Side-chain swaps in a minibinder against archease

The target is the protein archease from Candidatus Desantisbacteria.

Target sequence: MKKFKIIEHTADVGIEAYGRNLNELFANAAYGMFSIITNLDKIGEKKIVKIEISQSTLEDLIHSWLDELLFKESVDEILFRKFDVQISLNNFKQKFKLVGKAFGEKFDSKKHHLKTEIKAVTYHQLKIEEIPKRKAGSIYKTRVIFDV

Starting binder sequence: PSERNKRLIKILEKIIKLLKDAHERRVSRKEWKEIAKIILELAKKVQKYLKDDEDIEELIEVLKIEIKKPDGSYFYQIAKITYRLIRKLR

A model of the two together, with the target as the first chain:
């Protein structure tokens, strides 16, 4: 199954990401975002960054997930290429919890080539959709538009 | 790099440290406004030695916008511009 595709409409740049479950969807969305930023083939995986977030909706959760990764890229100058995501629901608090690991390395101008600068992860048309499949359960899809 | 450039890089690195600290402490909108004012003053010190530089002018512009409306919209842009300036001075 395709992890993501890049979408462009007029001045907007974004991704449409897919997953067989929410963990894959969130990992593939992060992978797609960094594919816009740089060439992932040039990024080593020796640095691991842990991210923990909780939100009341899945849309707020994916926004916060991508935004925290963008923070690490912008302020700590870390590029990522691999993502491990575990999402759980606390029914008593009615909150989704994400525990994530992002694998990458410090930016090195001699090794890495930055393609597109992402200024923000937007809420524009942000929605997580579940598409029922007859034999394979569900496919999850999300569209994320970036400010560039 | 020159002794002047080393001094300017230290000022720019302080800006990065302030941004990281603000995010890690999850500062309020009110506190972020005050931090942005501190960063603006640091940027102005650098501007004195980088006349007509497009990056320092952009940095000052976005900081003034953040001070008027301190919602963090330019937080990542401030970091990225600051790193461009550091690389230019190395």
């Amino acid at each position: 199954m395709k992890k993501f595709k890049i979408i462009e409409h007029t001045a907007d740049v974004g991704i449409e990401a897919y997953g067989r479950n929410l963990n894959e969807l969130f990992a593939n969305a992060a992978y797609g975002m960094f594919s816009i930023i740089t060439n992932l083939d040039k990024i080593g995986e020796k640095k691991i960054v842990k991210i923990e977030i909780s939100q009341s909706t899945l849309e707020d959760l994916i926004h916060s997930w991508l935004d925290e990764l963008l923070f690490k890229e912008s302020v700590d100058e870390i590029l990522f290429r691999k993502f491990d995501v575990q999402i759980s629901l606390n029914n008593f608090k009615q909150k989704f919890k994400l525990v994530g690991k992002a694998f990458g390395e410090k930016f090195d101008s001699k090794k890495h080539h930055l393609k597109t600068e992402i200024k923000a992860v937007t809420y524009h048309q942000l929605k997580i959709e579940e598409i029922p499949k007859r034999k394979a359960g569900s496919i999850y899809k999300t569209r994320v538009i970036f400010d560039v | 790099p020159s002794e002047r450039n080393k001094r300017l890089i230290k000022i720019l690195e302080k800006i990065i440290k302030l941004l990281k600290d603000a995010h890690e402490r999850r500062v309020s909108r009110k506190e972020w406004k005050e931090i942005a004012k501190i960063i603006l003053e640091l940027a102005k010190k650098v501007q004195k030695y980088l006349k007509d530089d497009e990056d320092i002018e952009e940095l000052i512009e976005v900081l003034k916008i953040e001070i008027k409306k301190p919602d963090g919209s330019y937080f990542y842009q401030i970091a990225k511009i600051t790193y461009r300036l550091i690389r230019k001075l190395r």

Every structure and every change in binding described here is a computed prediction rather than a measurement.

1. The starting design is the first reference, and the first swap is Tyr76His, in binder helix 4. Tyr76 hydrogen-bonds to the side chain and backbone of target Asp67 and packs against Asp67, Leu70, Phe71 and Ser74. The swap is predicted to weaken binding. No reliable bound arrangement emerges, so in these surroundings the smaller ring may be unable to replace tyrosine's contacts.

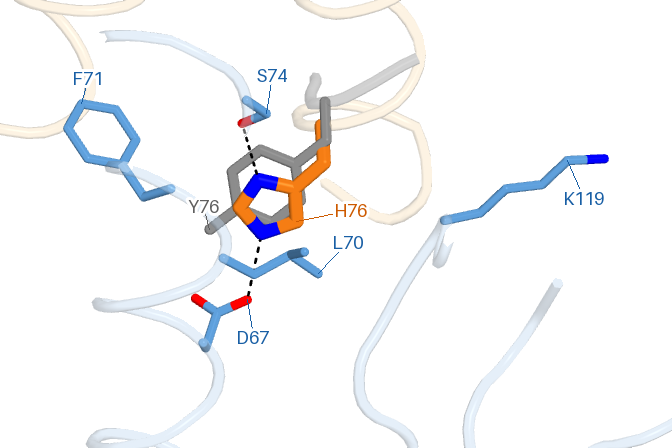
Tyr76His, with the old side chain in gray, the new one in orange, and target Asp67, Leu70, Phe71, Ser74 and Lys119 in blue. In every panel, a dashed line is a polar contact in that particular model; the text follows the consensus of the predictions, so the two can differ.

2. His23Trp enlarges a ring in binder helix 1 that hydrogen-bonds to target Glu68 and rests against Phe71. The variant scores about level with the reference and is not kept. Trp23 still touches Phe71 but lacks the hydrogen bond, while binder Arg26 gains a salt bridge to Glu68. The loss and gain may cancel.

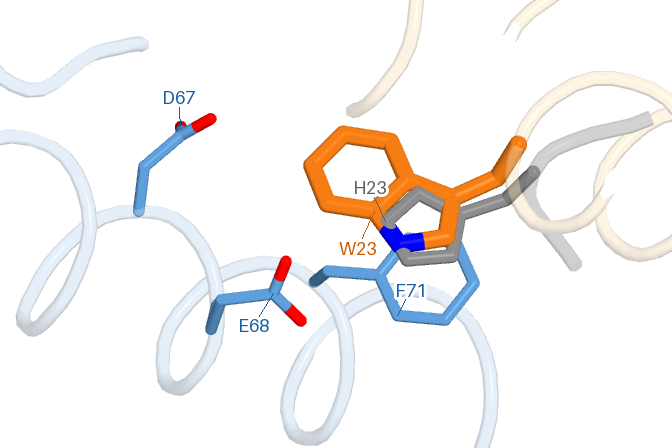
His23Trp beside target Asp67, Glu68 and Phe71.

3. His23Leu puts an aliphatic side chain in place of the histidine that meets target Glu68 and Phe71. The swap is computed to be unfavorable, and the binder cannot be placed with confidence. Leucine has neither an aromatic face nor a hydrogen-bonding group, which suggests that hydrophobicity alone is insufficient here.

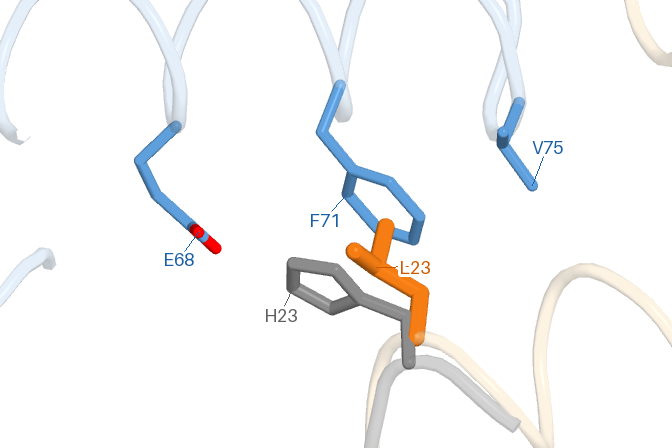
His23Leu, laid onto the reference pose, with target Glu68, Phe71 and Val75.

4. Ala79His replaces a methyl group in helix 4 that sits against target Ser74 and Val75. This variant scores below the reference, with no dependable model of the complex. The helix probably lies too close to the target here to accommodate a ring.

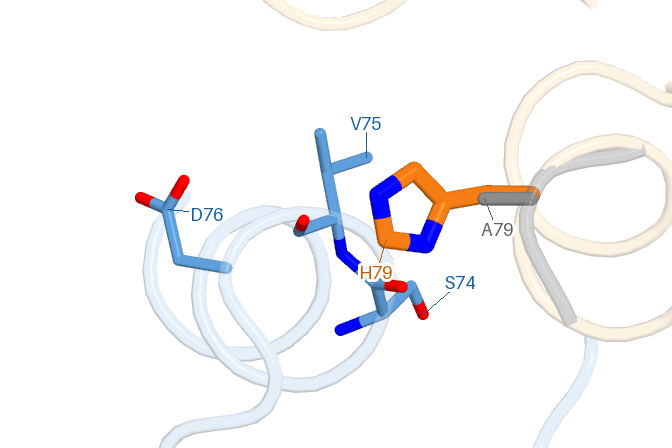
Ala79His, superimposed on the reference pose, with target Ser74, Val75 and Asp76.

5. Arg87Asn changes a helix 4 residue that forms a salt bridge with target Glu77 and leans on Phe107. Binding is predicted to weaken, and the binder's position becomes uncertain. Asparagine is neutral and much shorter, so it likely gives up both the charge pairing and the reach.

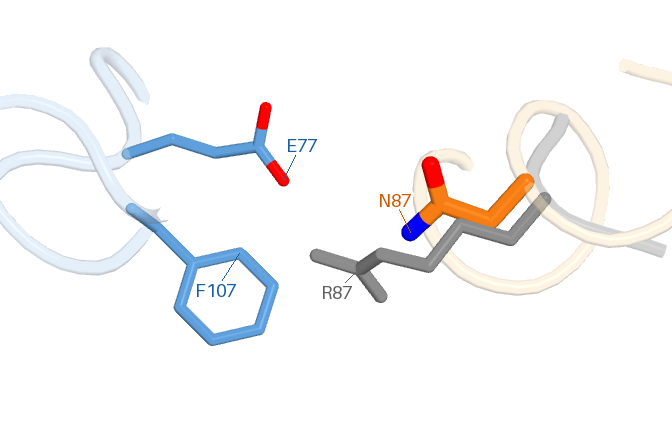
Arg87Asn near target Glu77 and Phe107.

6. Tyr76Gln/Arg87Met alters both the tyrosine lying across target Asp67, Leu70, Phe71 and Ser74 and the arginine meeting Glu77 and Phe107. The pair is computed to be unfavorable and yields no trustworthy pose. An aromatic ring and a positive charge disappear together, and either loss could be responsible.

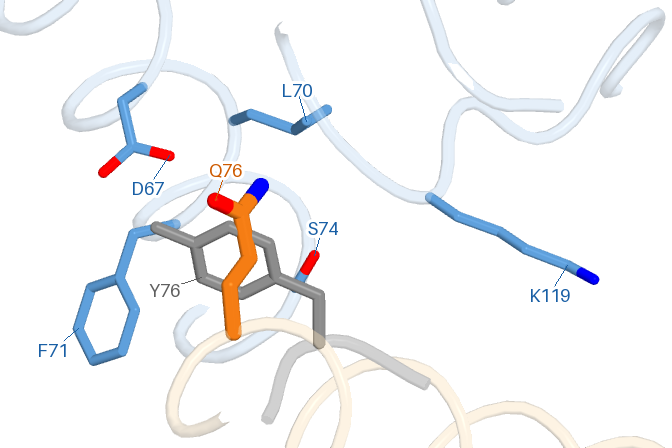
The Tyr76Gln swap among target Asp67, Leu70, Phe71, Ser74 and Lys119.

7. His23Asn exchanges the ring that contacts target Glu68 and Phe71 for a small amide. The variant scores below the reference, and its contacts cannot be reliably assigned. Asparagine can still donate a hydrogen bond, so the missing feature may be a ring to set against Phe71.

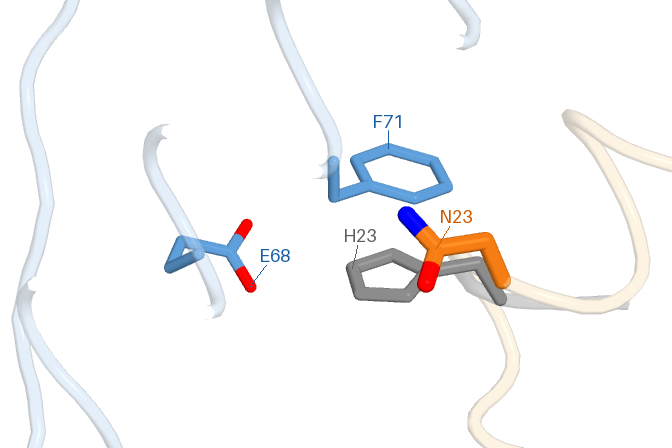
His23Asn, overlaid on the reference pose, with target Glu68 and Phe71.

8. Phe75Leu/Tyr76Phe changes neighbors in helix 4. Both original residues touch target Phe71, and Tyr76 also hydrogen-bonds to Asp67 and contacts Leu70 and Ser74. Together the swaps are predicted to weaken binding, leaving no well-defined complex. Removing the hydroxyl at position 76 is a plausible cause, but its effect cannot be separated from losing the ring at 75.

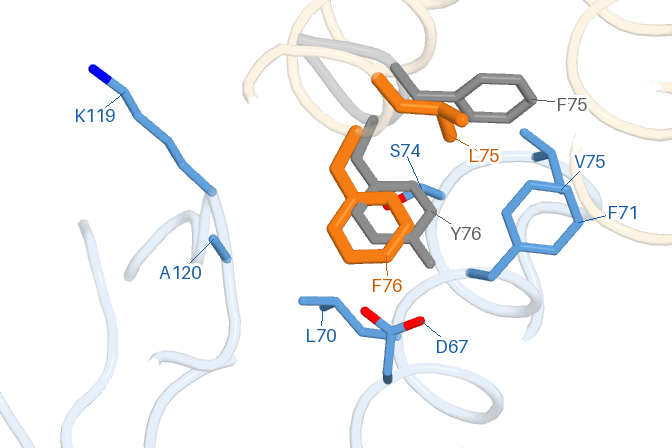
Phe75Leu/Tyr76Phe with target Asp67, Leu70, Phe71, Ser74, Val75, Lys119 and Ala120.

9. Tyr83Glu replaces a helix 4 ring that hydrogen-bonds to the backbone of target Val75 and lies against Val75 and Glu77. The swap is computed to be unfavorable, with no convincing bound pose. Besides removing the ring, it would bring a negative charge near target Asp76 and Glu77, where repulsion is likely.

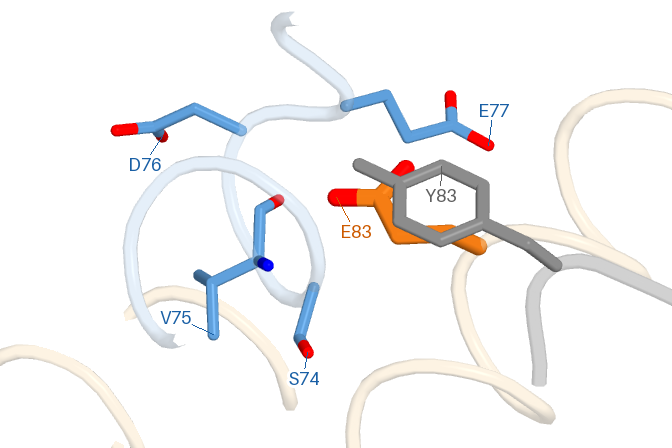
Tyr83Glu alongside target Ser74, Val75, Asp76 and Glu77.

10. Lys80His changes a helix 4 lysine that forms a salt bridge with target Glu73, hydrogen-bonds to the Ile118 backbone and touches Ser74 and Glu117. The variant scores far above the reference and takes its place. His80 hydrogen-bonds to Glu73 and Ser74 and keeps the packing against Ser74 and Glu117. Elsewhere, binder His23 loses its bond to target Glu68, and binder Ala79 its contact with Val75. A compact, less flexible polar side chain may fit this site well enough to outweigh those losses.

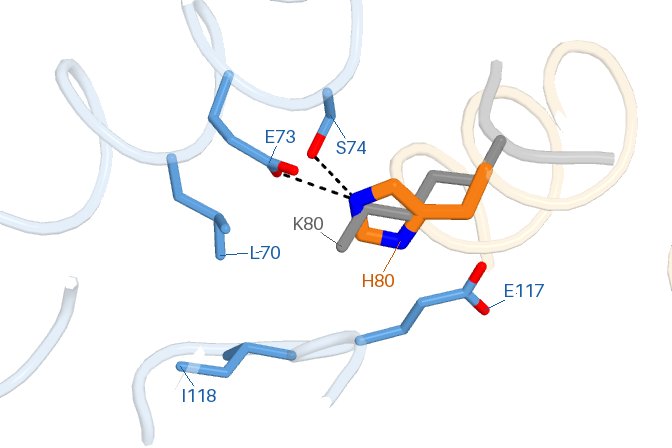
Lys80His amid target Leu70, Glu73, Ser74, Glu117 and Ile118.

11. His23Val/Tyr83Leu is made with His80 in place. Binder His23 now touches only target Phe71, while Tyr83 still bonds to the Val75 backbone and contacts Val75 and Glu77. The pair is predicted to weaken binding greatly, and the binder finds no clear placement. Both positions lose a ring capable of hydrogen bonding, which probably matters, though the share of each is unknown.

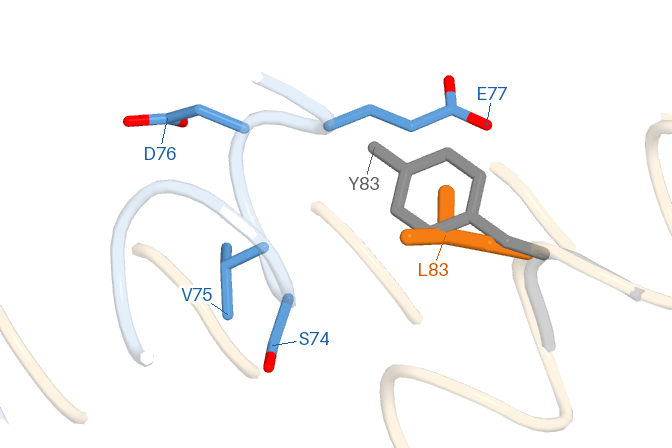
The Tyr83Leu swap, laid onto the reference pose, with target Ser74, Val75, Asp76 and Glu77.

12. Tyr76Leu removes the ring that hydrogen-bonds to target Asp67 and, in this reference, reaches Lys119 as well as Leu70, Phe71 and Ser74. The swap is computed to be strongly unfavorable, and no reliable interface is modelled. Leucine's side chain cannot bond to Asp67, and its branched shape may fit poorly where a flat ring lay.

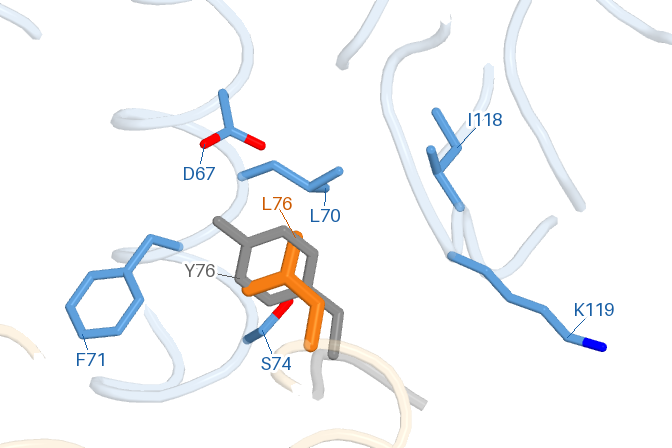
Tyr76Leu with target Asp67, Leu70, Phe71, Ser74, Ile118 and Lys119.

13. His23Tyr returns to the helix 1 histidine whose only contact is target Phe71. This swap is predicted to strengthen binding greatly, and Tyr23 joins His80 in the reference. The tyrosine packs against both Glu68 and Phe71 and hydrogen-bonds to Glu68, which also gains a salt bridge from binder loop residue Arg26. The longer aromatic side chain seems able to serve the target's ring and its acid at once.

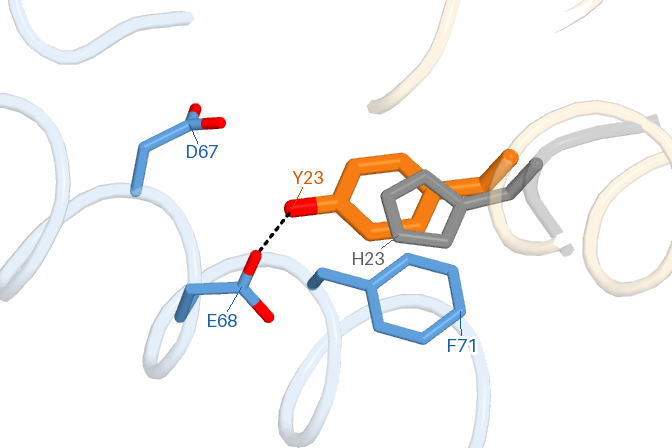
His23Tyr next to target Asp67, Glu68 and Phe71.

14. Tyr83His shrinks the ring that bonds to the backbone of target Val75 and rests on Val75 and Glu77. Predicted binding is essentially unchanged, so the reference keeps Tyr83. His83 hydrogen-bonds to Glu77 and to the Ser74 and Val75 backbones, but no longer packs against Val75. Binder Tyr23 adds a bond to target Asp67, and binder Ala79 regains contact with Val75. Extra hydrogen bonds bring no net gain, perhaps because polar groups must shed water to form them.

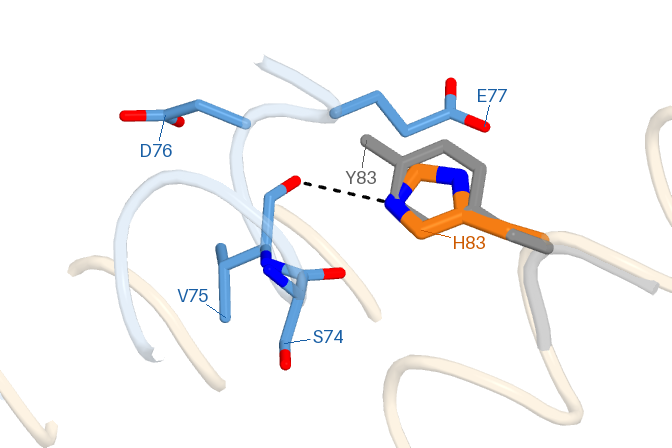
Tyr83His beside target Ser74, Val75, Asp76 and Glu77.

15. Tyr23Trp/Tyr76His changes two rings that share target Phe71. Tyr23 also bonds to Glu68, while Tyr76 bonds to Asp67 and touches Leu70, Ser74 and Lys119. The variant scores above the reference, and both swaps are carried forward. Trp23 hydrogen-bonds to Glu68 and spreads over Asp67, Glu68 and Phe71. His76 hydrogen-bonds to Asp67 and Ser74 and packs against Leu70, Phe71 and Ser74. Binder Ala79 gains contact with target Val75, while binder His80 loses its bond to Ser74. In the starting design, His76 alone is computed to be unfavorable and Trp23 alone neutral, so context appears to matter. The larger ring may cover the part of Asp67 that the smaller one leaves, and His80 may contribute, but neither swap can be credited separately.

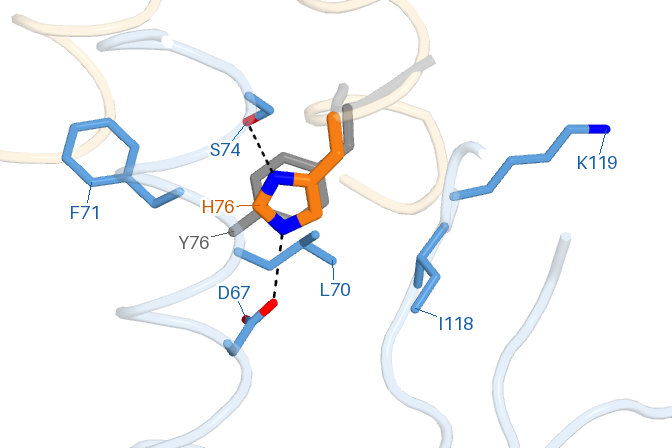
The Tyr76His swap among target Asp67, Leu70, Phe71, Ser74, Ile118 and Lys119.

16. Ala79Val adds two methyl groups to the alanine lying against target Ser74 and Val75. The variant scores far below the reference and gives no credible pose. As with histidine here, crowding is the likely cause, and valine's lower preference for helices may add to it.

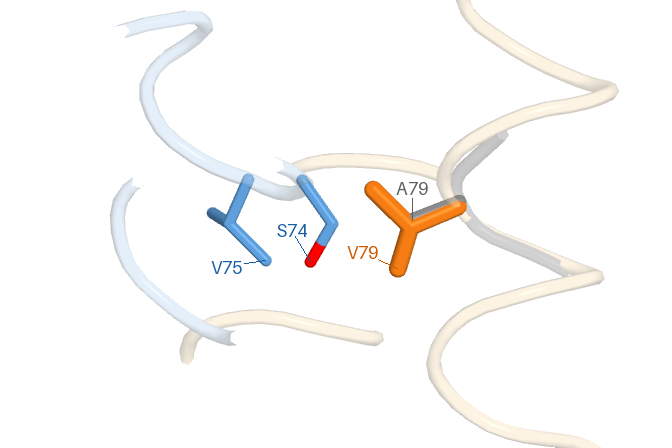
Ala79Val facing target Ser74 and Val75.

The best design overall is variant 15, which carries His23Trp/Tyr76His/Lys80His relative to the start and is predicted to bind far more strongly.

Final binder sequence: PSERNKRLIKILEKIIKLLKDAWERRVSRKEWKEIAKIILELAKKVQKYLKDDEDIEELIEVLKIEIKKPDGSYFHQIAHITYRLIRKLR

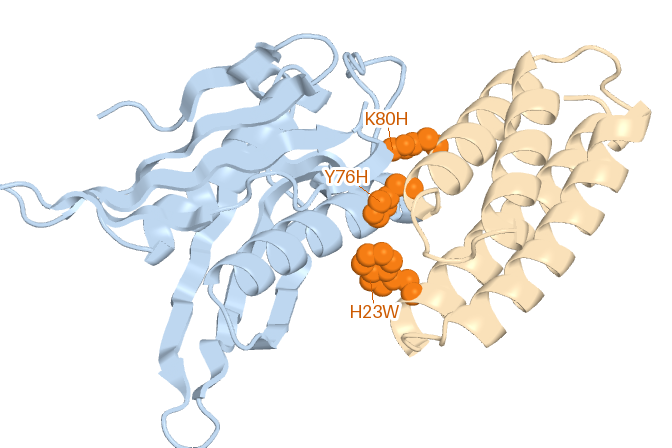
The final complex, with the target in pale blue, the binder in pale orange, and the side chains that differ from the start as orange spheres.

The predictions favor a binder that meets this acidic surface with rings that can also form hydrogen bonds. At binder position 23, they favor tyrosine, or tryptophan alongside His76 and His80, spanning target Phe71 and Glu68. Position 76 suits a polar ring that bonds to target Asp67: tyrosine, or histidine when accompanied by Trp23 and His80. At position 80, histidine is strongly preferred to lysine beside target Glu73 and Ser74. At position 83, tyrosine and histidine serve about equally against the target's Val75 backbone.

Around these rings, the predictions favor a small alanine at 79 and a long, positive arginine at 87 for target Glu77. The final model also pairs binder Lys20, Arg26 and Arg84 with target Asp76, Glu68 and Glu117, respectively, and sets binder Phe75 against target Phe71 and Val75, though no variant tests these residues alone. The changes to avoid are added bulk at 79, a short neutral residue at 87, an acid at 83, and aliphatic or amide replacements for the rings at 23 and 76.